# Antibody Fv replacements against a peptidoglycan-binding protein

The target was a peptidoglycan-binding protein from Gammaproteobacteria.

Target sequence: MVGRKTREALAQAKQAPLVSEATHADNAFFTDLRGRMPGATDAQVAHTLLAAKAEGINGPQQIQAVTVQDGVAFVAGTTPGFRARVDLEQAPTLQESTRQVDQHNQQREQGLQQQNLQQDPAQGRGGMAP

Starting Fv, with heavy (HC) and light (LC) chains each numbered sequentially: VH: EVQLVESGGGLVQPGGSLRLSCAASGFTFSFYAIHWVRQAPGQGLEWVAYIWPIFDDTSYADSVKGRFTISADTSKNTAYLQMNSLRAEDTAVYYCAREPIPSGYGRQDGYLDYWGQGTLVTVSS VL: DIQMTQSPSSLSASVGDRVTITCRASQSIGNGLAWYQQKPGKAPKLLIYSASTLQSGVPSRFSGSRSGTDFTLTISSLQPEDFATYYCQQNNGYTDVWTFGQGTKVEIK

Backbone model:
Amino acid sequence: MVGRKTREALAQAKQAPLVSEATHADNAFFTDLRGRMPGATDAQVAHTLLAAKAEGINGPQQIQAVTVQDGVAFVAGTTPGFRARVDLEQAPTLQESTRQVDQHNQQREQGLQQQNLQQDPAQGRGGMAP
Amino acid sequence: EVQLVESGGGLVQPGGSLRLSCAASGFTFSFYAIHWVRQAPGQGLEWVAYIWPIFDDTSYADSVKGRFTISADTSKNTAYLQMNSLRAEDTAVYYCAREPIPSGYGRQDGYLDYWGQGTLVTVSS
Amino acid sequence: DIQMTQSPSSLSASVGDRVTITCRASQSIGNGLAWYQQKPGKAPKLLIYSASTLQSGVPSRFSGSRSGTDFTLTISSLQPEDFATYYCQQNNGYTDVWTFGQGTKVEIK
């Protein structure tokens, strides 16, 4: 039953901290991005955080620049080719963005475990991340 | 309709200078990196430079580093290639092309999804 | 810089033939490879990106694949309009330099 699995996933998300909360692993990243994005809502900042992580920008030390222009956030990473753009008007709720961040983090951790076991050297710029 | 239109090519003597323009229309300029790629007569493609206009972030091929400067004017949706200290081996058709900046929640490789028609630069004494 | 070795440099084939063109990267680039087609007197046109993703509007007879650092463009049944030169291109995921292969000229017999 699709509805039951969705409610169970939402119940689990309610128990976990939001990225805006100090106990979240990405709260330092969220706080740094919020400072770079004056006027953005917490939902919009979380949406930007997710887009940055999806493009391989995983923390404040990896941001070279953030610019917001005409409802779009642009993030440049310190690594060449690590770039993201995100439509702030399409931002989901803070809760949904946090859920997707947590899913991304879990997938990244699982991929790193798999990489340690298999040694997959094939990693492309802007390509699919493990 | 997406368009990239190169201009400014022509005949120039060795040691001379030339400025190429790439006028963009039909898309949101700040969502793309702009590249220059050249092709000498009868030869293959050689990447020259790129710019992210929104960040003024640039990169150059070693063969042109120190001689060429890429820039952009976002108010005119135009990228430029300033070519100084030109040499005979710089003779080529110069194309501009665009690279989409990733949007959303999956990574994409860099690729050049639209190309202009090219402009010919001839460097001869 | 990453070197891209493209082979063969040229080939002749008949309409209907299966044609394969390869690019080898000098080091790992993941799936970060694109293929372009260029007809005489025209700008290059994107065919495939991310090693195997077909660009919109490109006929399904074109396909791309990867094995380690070896990348292949396949034309399953060559058509007269496929007379062109084909280039691979990489964008190194940890450098800001782009490299094209030397090109493969496909001539129709």

All structures and binding effects here came from computational prediction, not from experiments.

## LC G30→T

Think of LC G30→T as neutral for predicted binding. The glycine only grazed target A122, and threonine found no lasting partner. Elsewhere, HC W52 gained packing on target F74, V75 and A76, while HC D57 lost its salt bridge to target R83. The starting design remained the baseline.

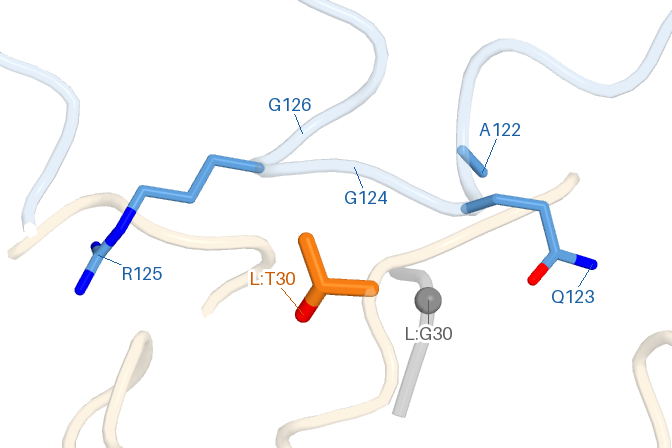
LC G30→T near target A122 to G126, with the old side chain gray, the new one orange and target residues blue. Throughout, dashed lines are the polar contacts of just the one model drawn; the description keeps to bonds found in a majority of the models.

## HC R107→S

For HC R107→S, predicted affinity declined from the baseline. Arginine had lain against target G126 and G127, whereas serine hydrogen-bonded to the G126 backbone and, through its own backbone, to target E55. These bonds apparently did not make up for the lost packing, and the mutant was dropped.

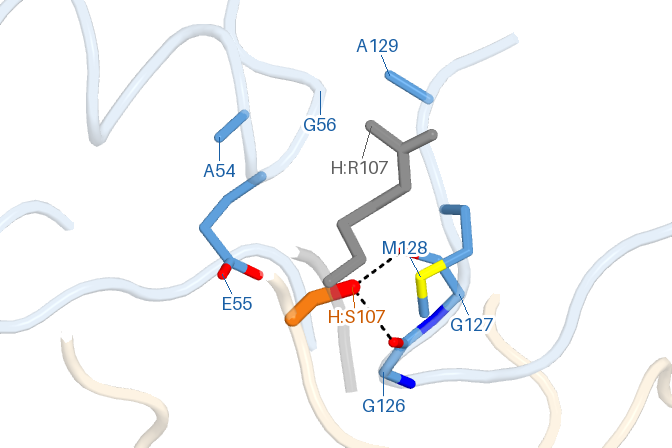
HC R107→S with target E55, G126 and G127.

## HC I101→T + HC R107→Y

If HC I101→T + HC R107→Y were made, binding would probably be severely compromised. The mutant could not be placed reliably on the target and was discarded. HC I101 had packed along target R83, A84 and R85, with a backbone hydrogen bond to R85. A smaller, polar threonine may have covered that strand poorly, but the tyrosine could also have been responsible.

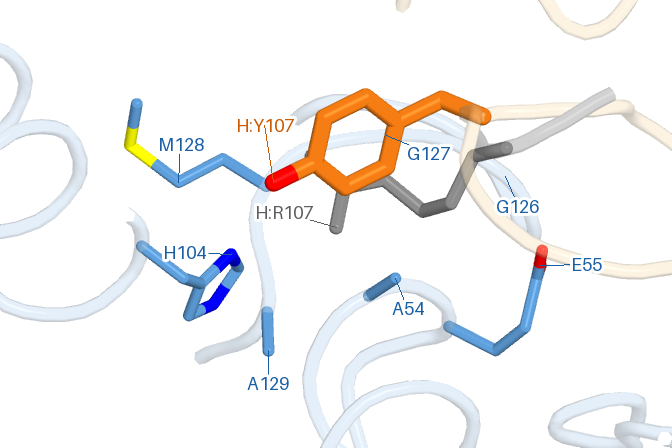
HC R107→Y with target E55, G126 and G127.

## LC Y94→G

Carrying LC Y94→G, the modelled complex appeared as stable as the baseline. Tyrosine had only brushed target T79 and Q123, and glycine made no persistent contact, so the ring seemed to contribute little at this stage. The tyrosine was retained.

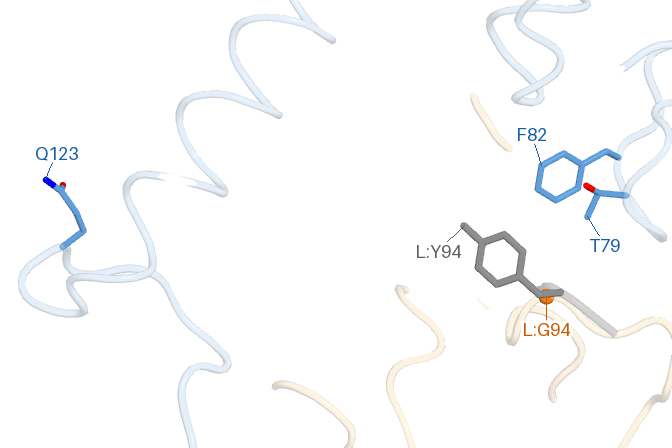
LC Y94→G with target T79, F82 and Q123.

## HC A33→I

With HC A33→I, the Fv was predicted to bind more tightly. Alanine had no stable contact, but isoleucine reached target R83, whose long aliphatic stem offers a surface for nonpolar packing. HC Y50 also gained a hydrogen bond to R83, while HC S30 and F31 engaged target Q69.

These gains apparently outweighed the loss of the HC D57 salt bridge to R83, HC F55 packing on target V75 and HC I101 packing on target A84. This mutant became the baseline.

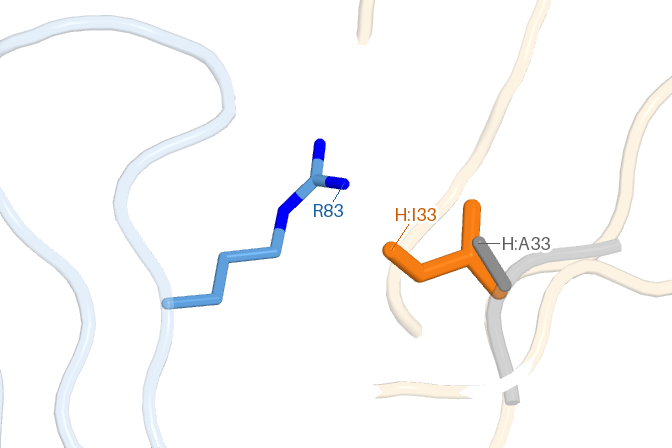
HC A33→I with target R83.

## HC I101→F

Think of HC I101→F as a large downgrade to predicted binding. Phenylalanine packed on target F74 and R85 just as isoleucine had, and HC F55 regained target V75, so the contacts did not explain the drop. The rigid ring may have fitted the space less well. Isoleucine stayed.

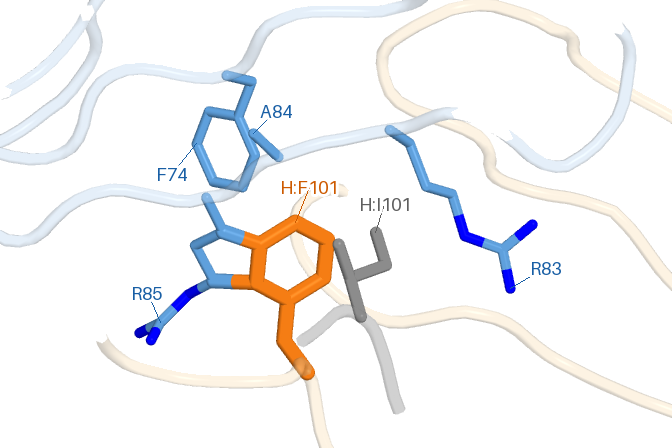
HC I101→F with target F74, R83, A84 and R85.

## HC F55→Y

For HC F55→Y, computed affinity fell far below the baseline. Phenylalanine had covered target A65, V66, T67, F74 and A76, a largely nonpolar strand surface. Tyrosine lost V66 but hydrogen-bonded to T67 and to the backbones of T67 and F74. The pose shifted, and HC S30 and F31 lost target Q69. Accommodating the hydroxyl plausibly cost more than its bonds returned, and the replacement was rejected.

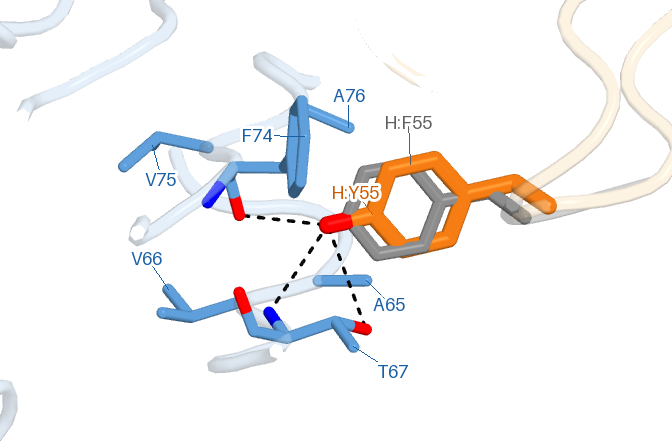
HC F55→Y with target A65, V66, T67, F74 and A76.

## HC F55→L + HC G106→Y

If HC F55→L + HC G106→Y were made, binding would be expected to suffer greatly. Leucine kept target A65, T67 and A76 but no longer reached V66 or F74. HC position 106 stayed at the fringe of target E55 with either residue. The lost aromatic packing was the likelier cause, although neither replacement was tested alone. The pair was dropped.

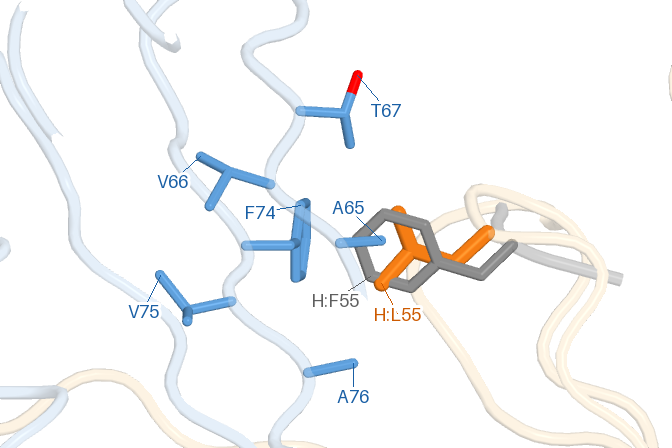
HC F55→L with target A65, V66, T67, F74 and A76.

## LC T95→F

Carrying LC T95→F, the complex was predicted to be about as stable as the baseline. Both residues made only glancing contact with target P80, so the larger ring found no additional surface. Threonine was kept.

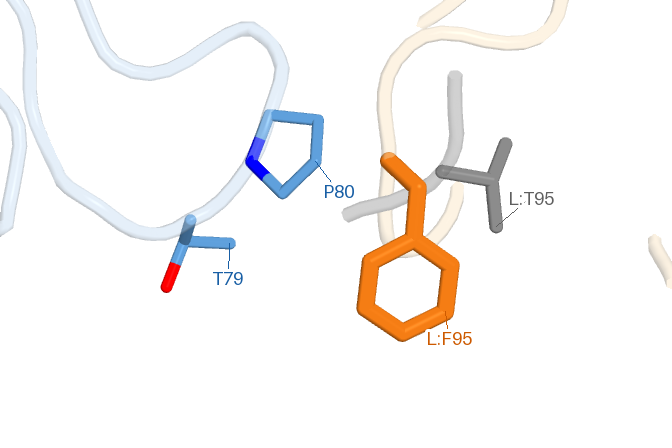
LC T95→F with target T79 and P80.

## HC I54→V

Once HC I54→V was introduced, the modelled Fv bound more tightly. Isoleucine had touched target T67, Q69 and F74, whereas valine touched only F74, and HC S30 and F31 lost Q69 as well. Meanwhile, HC I101 regained target A84, HC S103 hydrogen-bonded to target R85, and HC R107 packed on target F82. The shorter side chain may have let CDR-H3 settle closer. The mutant became the baseline, with HC I33 retained.

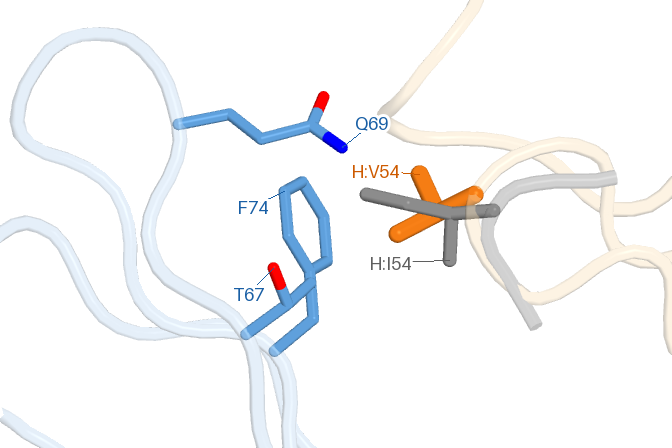
HC I54→V with target T67, Q69 and F74.

## HC I33→Y + HC F55→L

Think of HC I33→Y + HC F55→L as a major setback for predicted binding. No dependable binding arrangement emerged. Tyrosine may have crowded target R83, where isoleucine had packed, and leucine may again have underfilled the patch around target F74. Their effects could not be separated, and neither was kept.

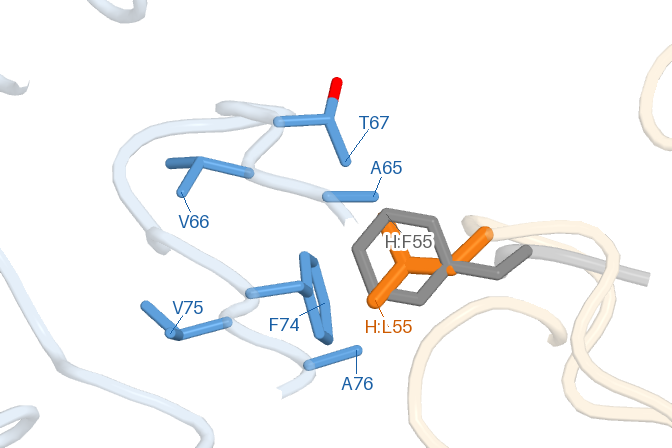
HC F55→L with target A65, V66, T67, F74 and A76.

## HC G110→S + LC I29→T

For HC G110→S + LC I29→T, predicted affinity stayed level with the baseline. HC G110 had only skimmed target R125, and serine made no lasting contact. LC position 29 had no consistent target partner before or after. The baseline stood.

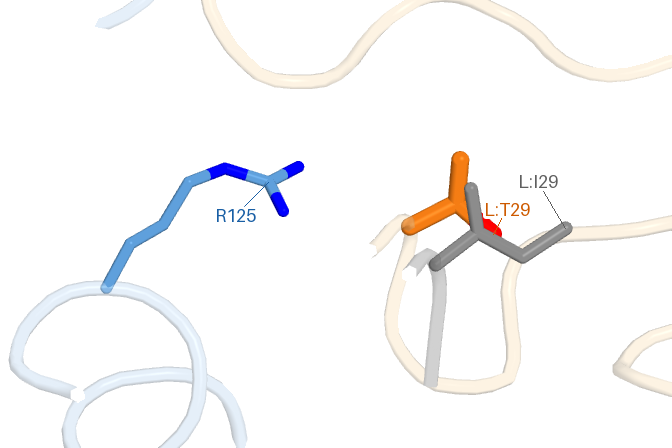
LC I29→T with target R125.

## HC R107→N

If HC R107→N were made, binding would probably be unaffected. In this baseline, arginine packed on target E55, F82, R125 and G126, but its positive charge lay close to that of R125. Asparagine only grazed E55, so lost packing and relieved repulsion may have cancelled. The earlier serine had been tried in a different baseline, where that repulsion was not seen. Arginine stayed.

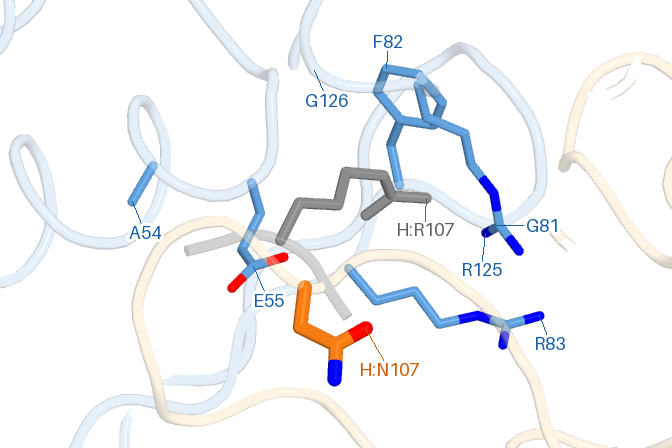
HC R107→N with target E55, F82, R125 and G126.

## HC G106→Y + LC G93→P

Carrying HC G106→Y + LC G93→P, the predicted complex appeared more stable than the baseline. LC G93 had hovered near target T79 to F82 and R125. Proline packed on target G81 and F82 and formed a backbone hydrogen bond with the G81 backbone, perhaps because its ring stiffened CDR-L3 in a suitable shape.

HC position 106 remained marginal to target A54 and E55, but nearby HC Y105 gained packing on target H47, and the HC Q108 backbone hydrogen-bonded to E55. Neither replacement could be credited alone, and both were kept.

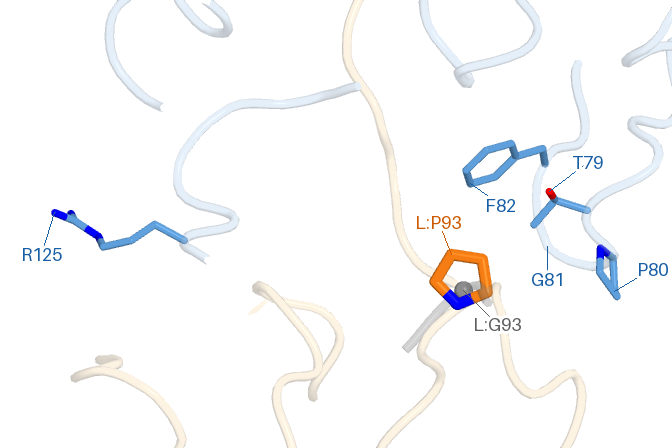
LC G93→P with target T79, P80, G81 and F82.

## HC A33→I + HC I54→V + HC G106→Y + LC G93→P

The best design combined these replacements. It was predicted to bind far better than the starting Fv, with a confidently modelled interface.

Final sequence: VH: EVQLVESGGGLVQPGGSLRLSCAASGFTFSFYIIHWVRQAPGQGLEWVAYIWPVFDDTSYADSVKGRFTISADTSKNTAYLQMNSLRAEDTAVYYCAREPIPSGYYRQDGYLDYWGQGTLVTVSS VL: DIQMTQSPSSLSASVGDRVTITCRASQSIGNGLAWYQQKPGKAPKLLIYSASTLQSGVPSRFSGSRSGTDFTLTISSLQPEDFATYYCQQNNPYTDVWTFGQGTKVEIK

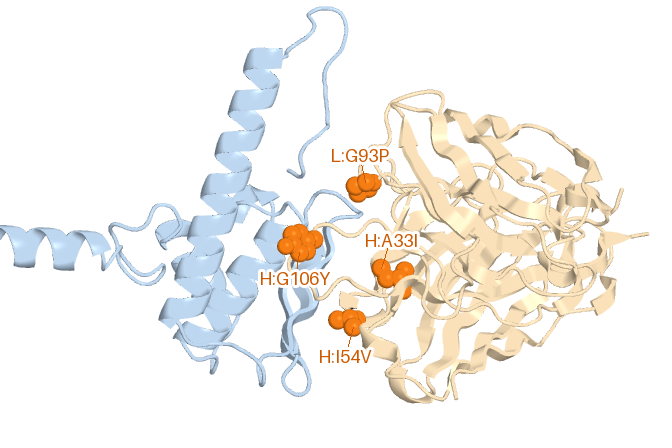
The final complex, with the target pale blue, the Fv pale orange and side chains differing from the start as orange spheres.

## What the target wanted

The predictions favored well-fitted hydrophobic side chains on the target's strands: phenylalanine at HC 55 over A65 to T67, F74 and A76, valine at HC 54 against F74, and isoleucine at HC 101 along R83 to R85. HC F31 and W52 added aromatic packing around F74. Target R83 suited both nonpolar and polar partners, with packing from HC I33, a hydrogen bond from HC Y50 and a salt bridge from HC E99.

Around this core, HC P102 bonded to the backbone of target R85, HC Y105 covered target H47 and L50, and HC R107 formed a salt bridge with target E55, although asparagine had been tolerated there earlier. LC P93, Y94 and D96 lined the target's T79 to F82 stretch.

The predictions argued against tyrosine at HC 55, phenylalanine at HC 101 and, in the starting design, serine at HC 107. Leucine at HC 55, threonine at HC 101 and tyrosine at HC 33 or 107 were also suspect, though tested only in pairs. Extra hydrogen bonds did not compensate for disturbed packing, and replacements confined to the fringe made little predicted difference.